Recognition of a Flavobacteriales adenyltransferase by a helical minibinder

A tryptophan on one strand of the target, nicotinic acid mononucleotide adenyltransferase from Flavobacteriales, offers its broad ring to two helices of a 67-residue minibinder. All structures and binding outcomes described here are computed estimates, not measurements.

Target sequence: MRILIIIALMVSISLSAQKKNSSEFIKEGKFTKVITYHENGQIAQTGFLKKNRLHGRWISFDKNGKKLAMGSYNSGKKNGQWFFWRGDNLIELVYKNNTIIDKVEWGNKNKVVLNNL

Starting binder: DKRSELIKFTAQNADDDSFFKIVKLLKSMNEKQLTKAYSFVKRKLSEGGESREEFFSSLLSKLKELQ

Predicted starting complex, target first:
Amino acid sequence: MRILIIIALMVSISLSAQKKNSSEFIKEGKFTKVITYHENGQIAQTGFLKKNRLHGRWISFDKNGKKLAMGSYNSGKKNGQWFFWRGDNLIELVYKNNTIIDKVEWGNKNKVVLNNL
Amino acid sequence: DKRSELIKFTAQNADDDSFFKIVKLLKSMNEKQLTKAYSFVKRKLSEGGESREEFFSSLLSKLKELQ
């Protein structure tokens, strides 16, 4: 109930300047490129589908364009290396068919020393 | 430690493809190799003047050489 009321109000208020808060699907042979957006118009997720299932590299971003998660799917299941940004830590998980089989934390609790480019 | 710093730096700044290739190489390196890689990155950053793409292409080449 409350969620539906909020959505309806936002649609009513933001018609003329609204960035699309939807998914784009772009056919590329056997793959479909997917791009989703935050309500502020910044990209939320990018990735691919194969046979309508999550496949290949997928990346998610926060509303400021910083990476939140990155990894790969195989036939809709997380598989291989995944990276999650958690504050100053970078968490690496290794998946096999959605099951976590390994975990590494990079950067412990110390700040990153190297400067940005 | 140097490995974690290099991995986090690369994760923040590199394109996805470069990141995965660089992480693979960094995970296989010993401390002597990591020290050389770390020094390379610090030197390149202090020099400046490269695009992001040029920087990580150079870094990837350096890591392959150190291997």
């Amino acid at each position: 109930m409350r969620i539906l009321i909020i959505i309806a109000l936002m649609v009513s208020i933001s018609l003329s300047a609204q960035k699309k808060n939807s998914s784009e699907f772009i056919k590329e042979g056997k793959f479909t490129k997917v791009i989703t957006y935050h309500e502020n118009g910044q990209i939320a997720q990018t990735g691919f589908l194969k046979k309508n299932r999550l496949h290949g590299r997928w990346i998610s971003f926060d509303k400021n364009g910083k990476k939140l998660a990155m990894g790969s799917y195989n036939s809709g299941k997380k598989n291989g290396q995944w990276f999650f940004w958690r504050g100053d830590n970078l968490i690496e998980l290794v998946y096999k068919n959605n099951t976590i089989i390994d975990k590494v934390e990079w950067g412990n609790k110390n700040k990153v020393v190297l400067n940005n480019l | 430690d140097k490995r974690s710093e290099l991995i986090k730096f690369t994760a923040q700044n590199a394109d996805d493809d470069s990141f995965f290739k660089i992480v693979k190489l960094l995970k296989s390196m010993n401390e002597k190799q990591l020290t050389k890689a770390y020094s390379f990155v610090k030197r390149k950053l202090s020099e400046g003047g490269e695009s992001r793409e040029e920087f990580f292409s150079s870094l990837l080449s350096k890591l392959k050489e150190l291997q």

Besides that tryptophan, Trp106, the target presents a strand surface bearing Arg57, Met70 and Phe83, and a tail bearing Leu114 and Leu117. Each candidate mutates the incumbent, the best binder so far, and is compared with it.

1. Histidine takes the place of Ser4, which rests on the target's Trp106 from helix 1. Predicted binding is weaker, and serine stays. Histidine meets the same ring, so the contacts leave the loss unexplained.

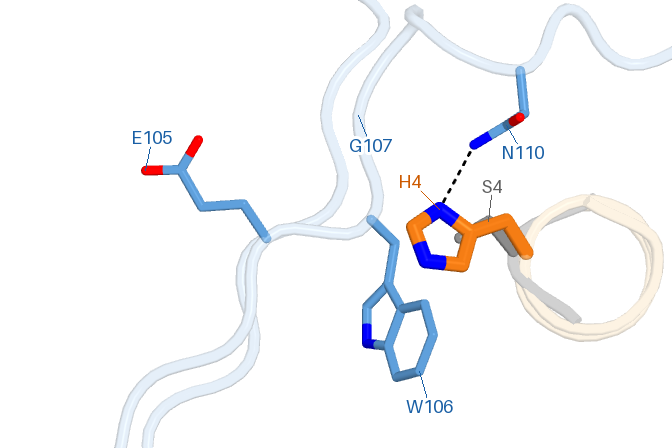
Histidine (orange) in place of Ser4 (gray), with the target's Trp106 and its neighbours in blue. These views use one predicted model apiece and draw its polar contacts as dashes; only those that persist from model to model count as bonds in the text.

2. Glutamate replaces Lys8, which hydrogen-bonds to the target's Asp88 backbone and touches Leu90 and Trp106; methionine replaces Phe20, which covers the target's Arg57, Met70, Gln81 and Phe83. The pair is expected to hurt. Glu8 only grazes the target and Met20 keeps just Phe83. Either loss may outweigh the contacts gained elsewhere.

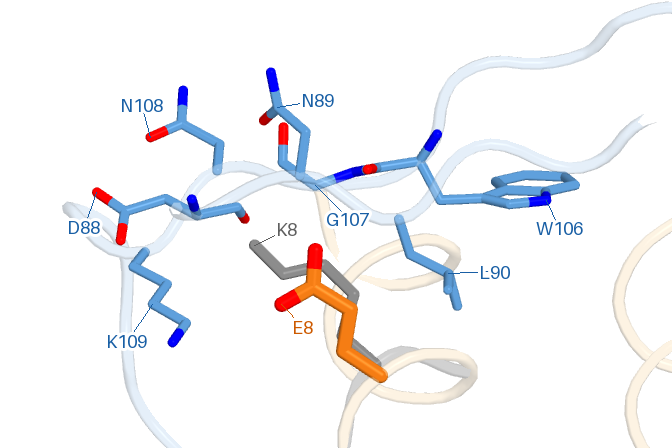
Glutamate in place of Lys8, with target residues Asp88, Leu90 and Trp106.

3. Leucine replaces Phe9, a helix 1 residue lying against the target's Leu114 and Leu117. Predicted binding is far weaker, with no reliable placement of the binder. The tail's leucines may need the broader aromatic surface.

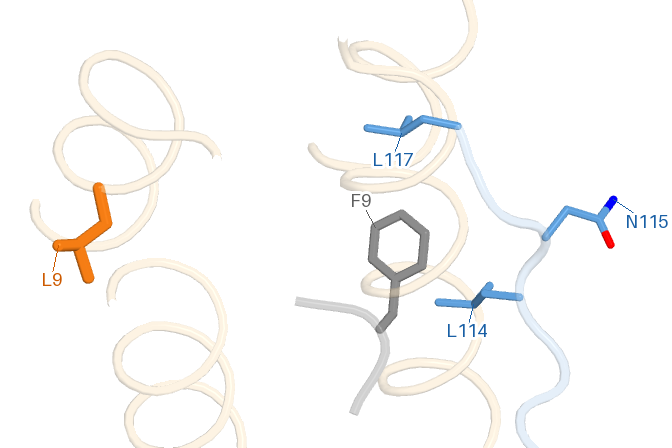
Leucine in place of Phe9, overlaid on the incumbent's pose beside target residues Leu114 and Leu117.

4. Arginine replaces Phe20, the helix 2 ring spanning the target's Arg57, Met70, Gln81 and Phe83. Predicted binding is stronger, and this candidate becomes the incumbent. Local contacts do not explain why, since Arg20 gives up the packing and approaches the like-charged Arg57. The gain may come from the binder's Gln12, which now touches the target's Lys67 and hydrogen-bonds to its backbone.

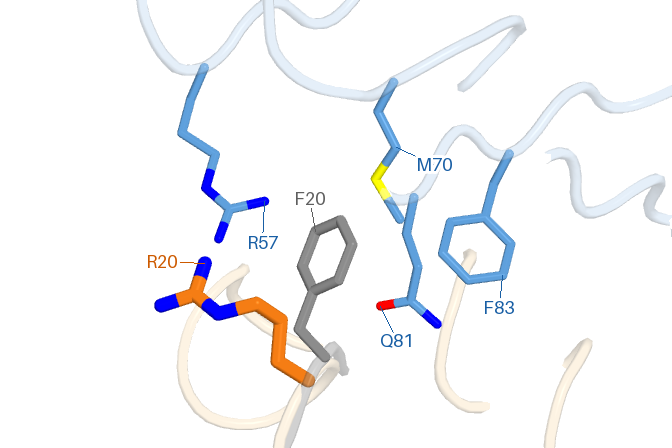
Arginine in place of Phe20, with target residues Arg57, Met70, Gln81 and Phe83.

5. Tyrosine replaces Lys2, which has no lasting target contact, and proline replaces Asp16, which forms a salt bridge with the target's Arg57. By the model, the candidate is much less likely to bind. No dependable complex emerges, and neither mutation can be singled out.

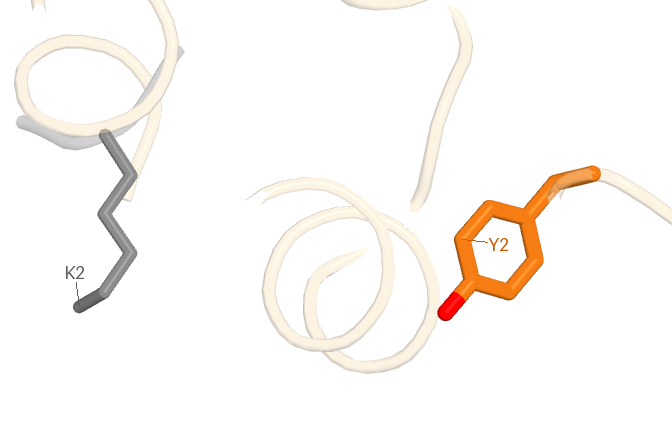
Tyrosine in place of Lys2, overlaid on the incumbent's pose, with no target residue nearby.

6. Tyrosine replaces Lys8, the helix 1 partner of the target's Asp88, Leu90 and Trp106. This is expected to hurt badly, and the binder's position becomes uncertain. A rigid ring probably cannot reproduce lysine's flexible reach to the Asp88 backbone.

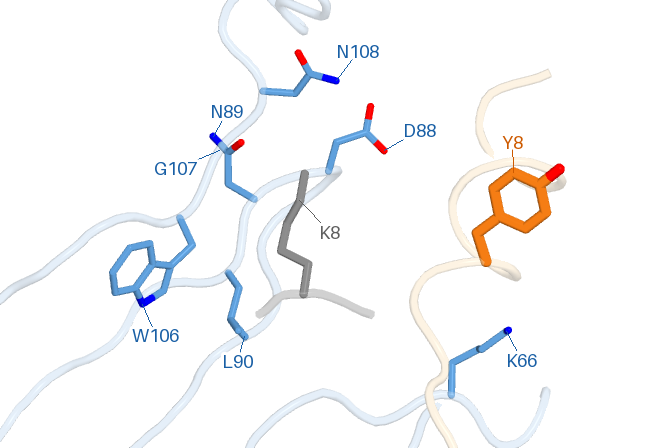
Tyrosine in place of Lys8, overlaid on the incumbent's pose beside target residues Asp88, Leu90 and Trp106.

7. Methionine replaces Gln12, which lies along the target's Lys66 and Lys67, and glutamate replaces Asp16, partner of the target's Arg57. Predicted binding weakens. Glu16 preserves the salt bridge, whereas Met12 loses the hydrogen bond to the Lys67 backbone, making it the likelier, though unproven, cause.

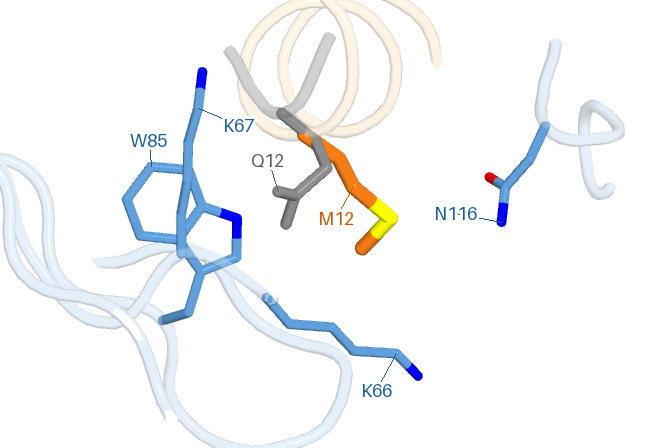
Methionine in place of Gln12, with target residues Lys66, Lys67 and Trp85.

8. In helix 2, proline replaces Asp16, paired with the target's Arg57, and leucine replaces Val23, which lacks a steady partner. The model finds this candidate more likely to bind, and both mutations carry forward. Pro16 rests on the target's Arg57 and Met70, Leu23 reaches its Phe83, and the binder's Asp17 takes over the salt bridge. Together they plausibly add nonpolar contact while preserving the charge pairing.

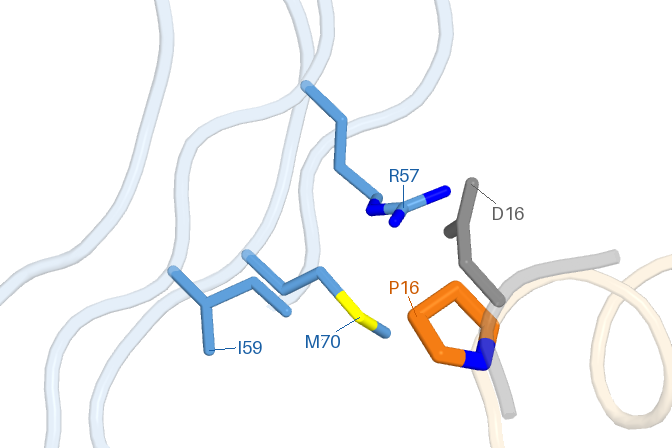
Proline in place of Asp16, with target residues Arg57, Ile59 and Met70.

9. Alanine replaces Met29, a loop residue with no persistent target contact. Predicted binding is essentially unchanged, and the incumbent stands. Alanine also finds no partner, which probably explains the indifference.

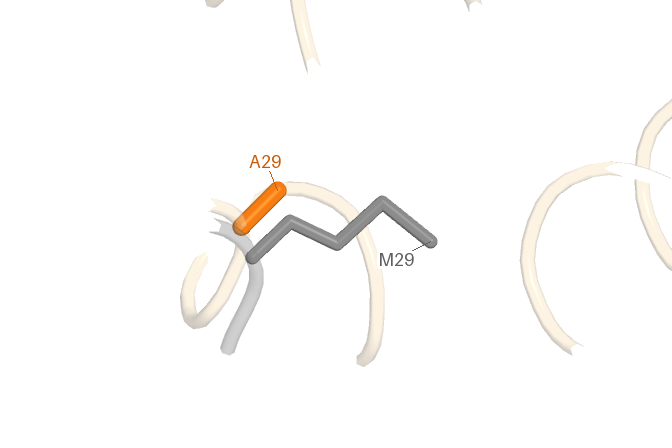
Alanine in place of Met29, with no target residue nearby.

10. Glutamate alone replaces Lys8, which touches the target's Leu90 and Trp106 and bonds to its Asp88 backbone. Predicted binding is far weaker. Glu8 retains only Trp106. A carboxylate cannot donate lysine's hydrogen bond and may also be repelled by Asp88.

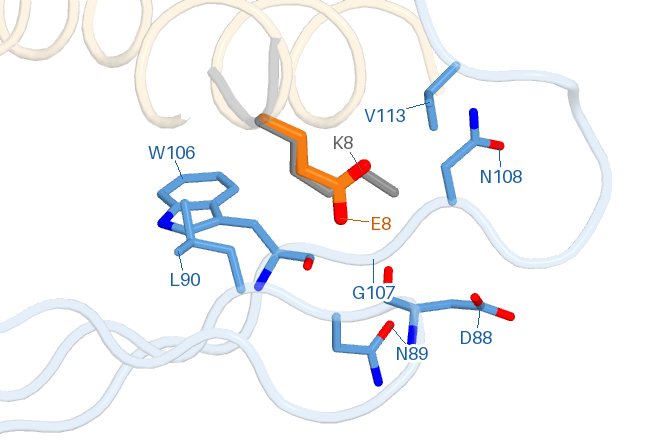
Glutamate in place of Lys8, with target residues Asp88, Leu90 and Trp106.

11. Histidine replaces Phe19, which sits on the target's Met70 and Phe83 from helix 2. The mutation is expected to hurt greatly. His19 touches the same pair, suggesting that a smaller, more polar ring is a poor match for this hydrophobic patch.

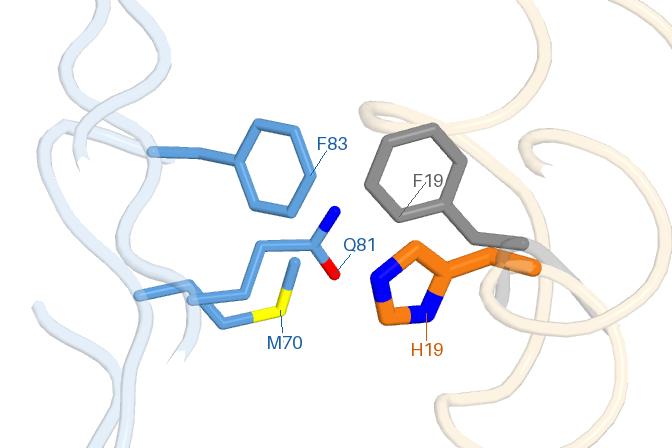
Histidine in place of Phe19, with target residues Met70, Gln81 and Phe83.

12. Histidine replaces Tyr38, a helix 3 residue pressed against the target's Leu114. Binding becomes much less likely by the model, which finds no convincing arrangement. The leucine may need tyrosine's larger, more hydrophobic face.

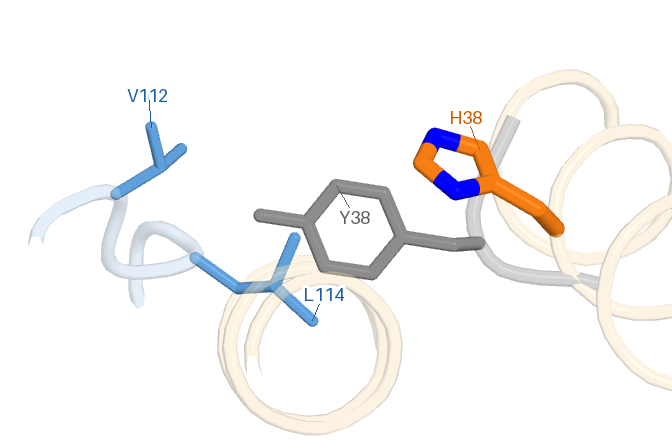
Histidine in place of Tyr38, overlaid on the incumbent's pose beside target residues Val112 and Leu114.

13. Lysine replaces Asn13, which brushes the target's Asn116 and Leu117, and glutamate replaces Leu23, which meets its Phe83. Predicted binding is far weaker, and the complex is poorly defined. Placing a charge against Phe83 is a plausible cause, although Lys13 may contribute.

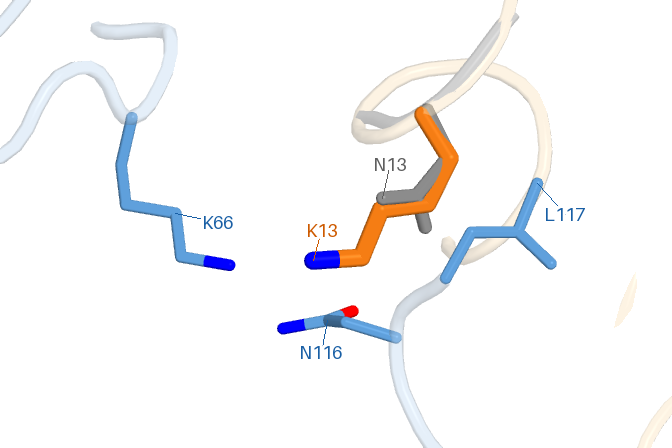
Lysine in place of Asn13, overlaid on the incumbent's pose beside target residues Lys66, Asn116 and Leu117.

14. Tyrosine replaces Lys2 and leucine replaces Arg20; neither old residue holds a steady target contact in the incumbent. The pair is expected to help, and both are kept. Leu20 settles on the target's Phe83, though the binder's Lys8 loses the target's Leu90. Since Tyr2 finds no partner, leucine is the likelier contributor, but it is not tested alone. Tyr2 and Pro16, unfavorable together in candidate 5, now coexist, so their effect appears to depend on the surrounding sequence.

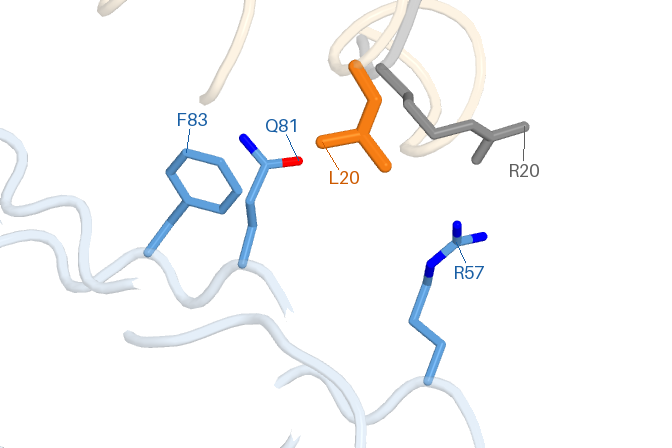
Leucine in place of Arg20, with target residues Arg57, Gln81 and Phe83.

15. Tyrosine replaces Leu23, on the target's Phe83, and glutamate replaces Tyr38, on its Leu114. The model rates binding much less likely and offers no trustworthy pose. Crowding at Phe83, a charge beside Leu114, or both could be responsible.

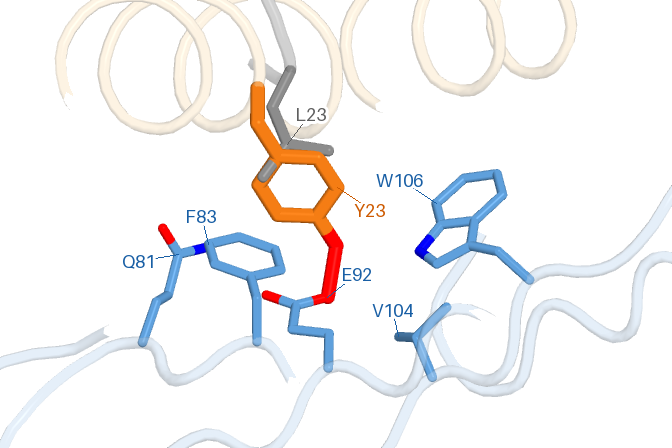
Tyrosine in place of Leu23, overlaid on the incumbent's pose beside target residues Phe83, Glu92 and Trp106.

16. Phenylalanine replaces Leu23, against the target's Phe83, and glutamate replaces Lys42, which skims its Leu114. Predicted binding is far weaker. Phe23 reaches the target's Phe83, Glu92 and Trp106, while Glu42 remains peripheral. Despite other gains, the binder's Ser4 leaves Trp106 and its Gln12 loses the hydrogen bond to the target's Lys67. The larger ring may displace helix 1, though the charge reversal cannot be excluded.

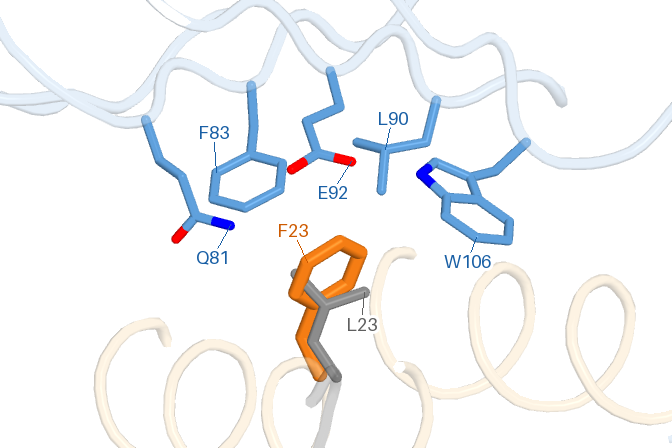
Phenylalanine in place of Leu23, with target residues Phe83, Glu92 and Trp106.

The best design is candidate 14, whose predicted binding is far stronger than the starting binder's. It carries Tyr2, Pro16, Leu20 and Leu23.

Final binder: DYRSELIKFTAQNADPDSFLKILKLLKSMNEKQLTKAYSFVKRKLSEGGESREEFFSSLLSKLKELQ

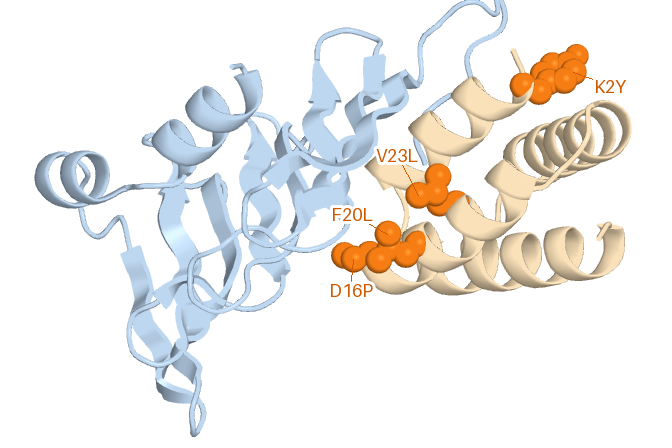
The final complex, with the target pale blue, the binder pale orange and the mutated side chains as orange spheres.

On the target's strands, the predictions favor a nonpolar face of helix 2: Phe19 over Met70 and Phe83, leucines at 20 and 23 against Phe83, and Pro16 beside Arg57, with the binder's Asp17 supplying the opposite charge. The evidence for proline and the leucines comes from paired mutations.

They also favor hydrogen-bond donors, Lys8 and Gln12, directed at the target's loop backbones, and aromatic rings, Phe9 and Tyr38, against the leucines of its tail. The target's Trp106 stays enclosed by the binder's Arg3, Ser4, Ile7, Lys8 and Lys27, with serine preferred to histidine at position 4.

The predictions argue against glutamate or tyrosine at binder position 8, leucine at 9, and histidine at 19 or 38. Less certainly, they disfavor methionine at 12 and an acidic or aromatic side chain at 23.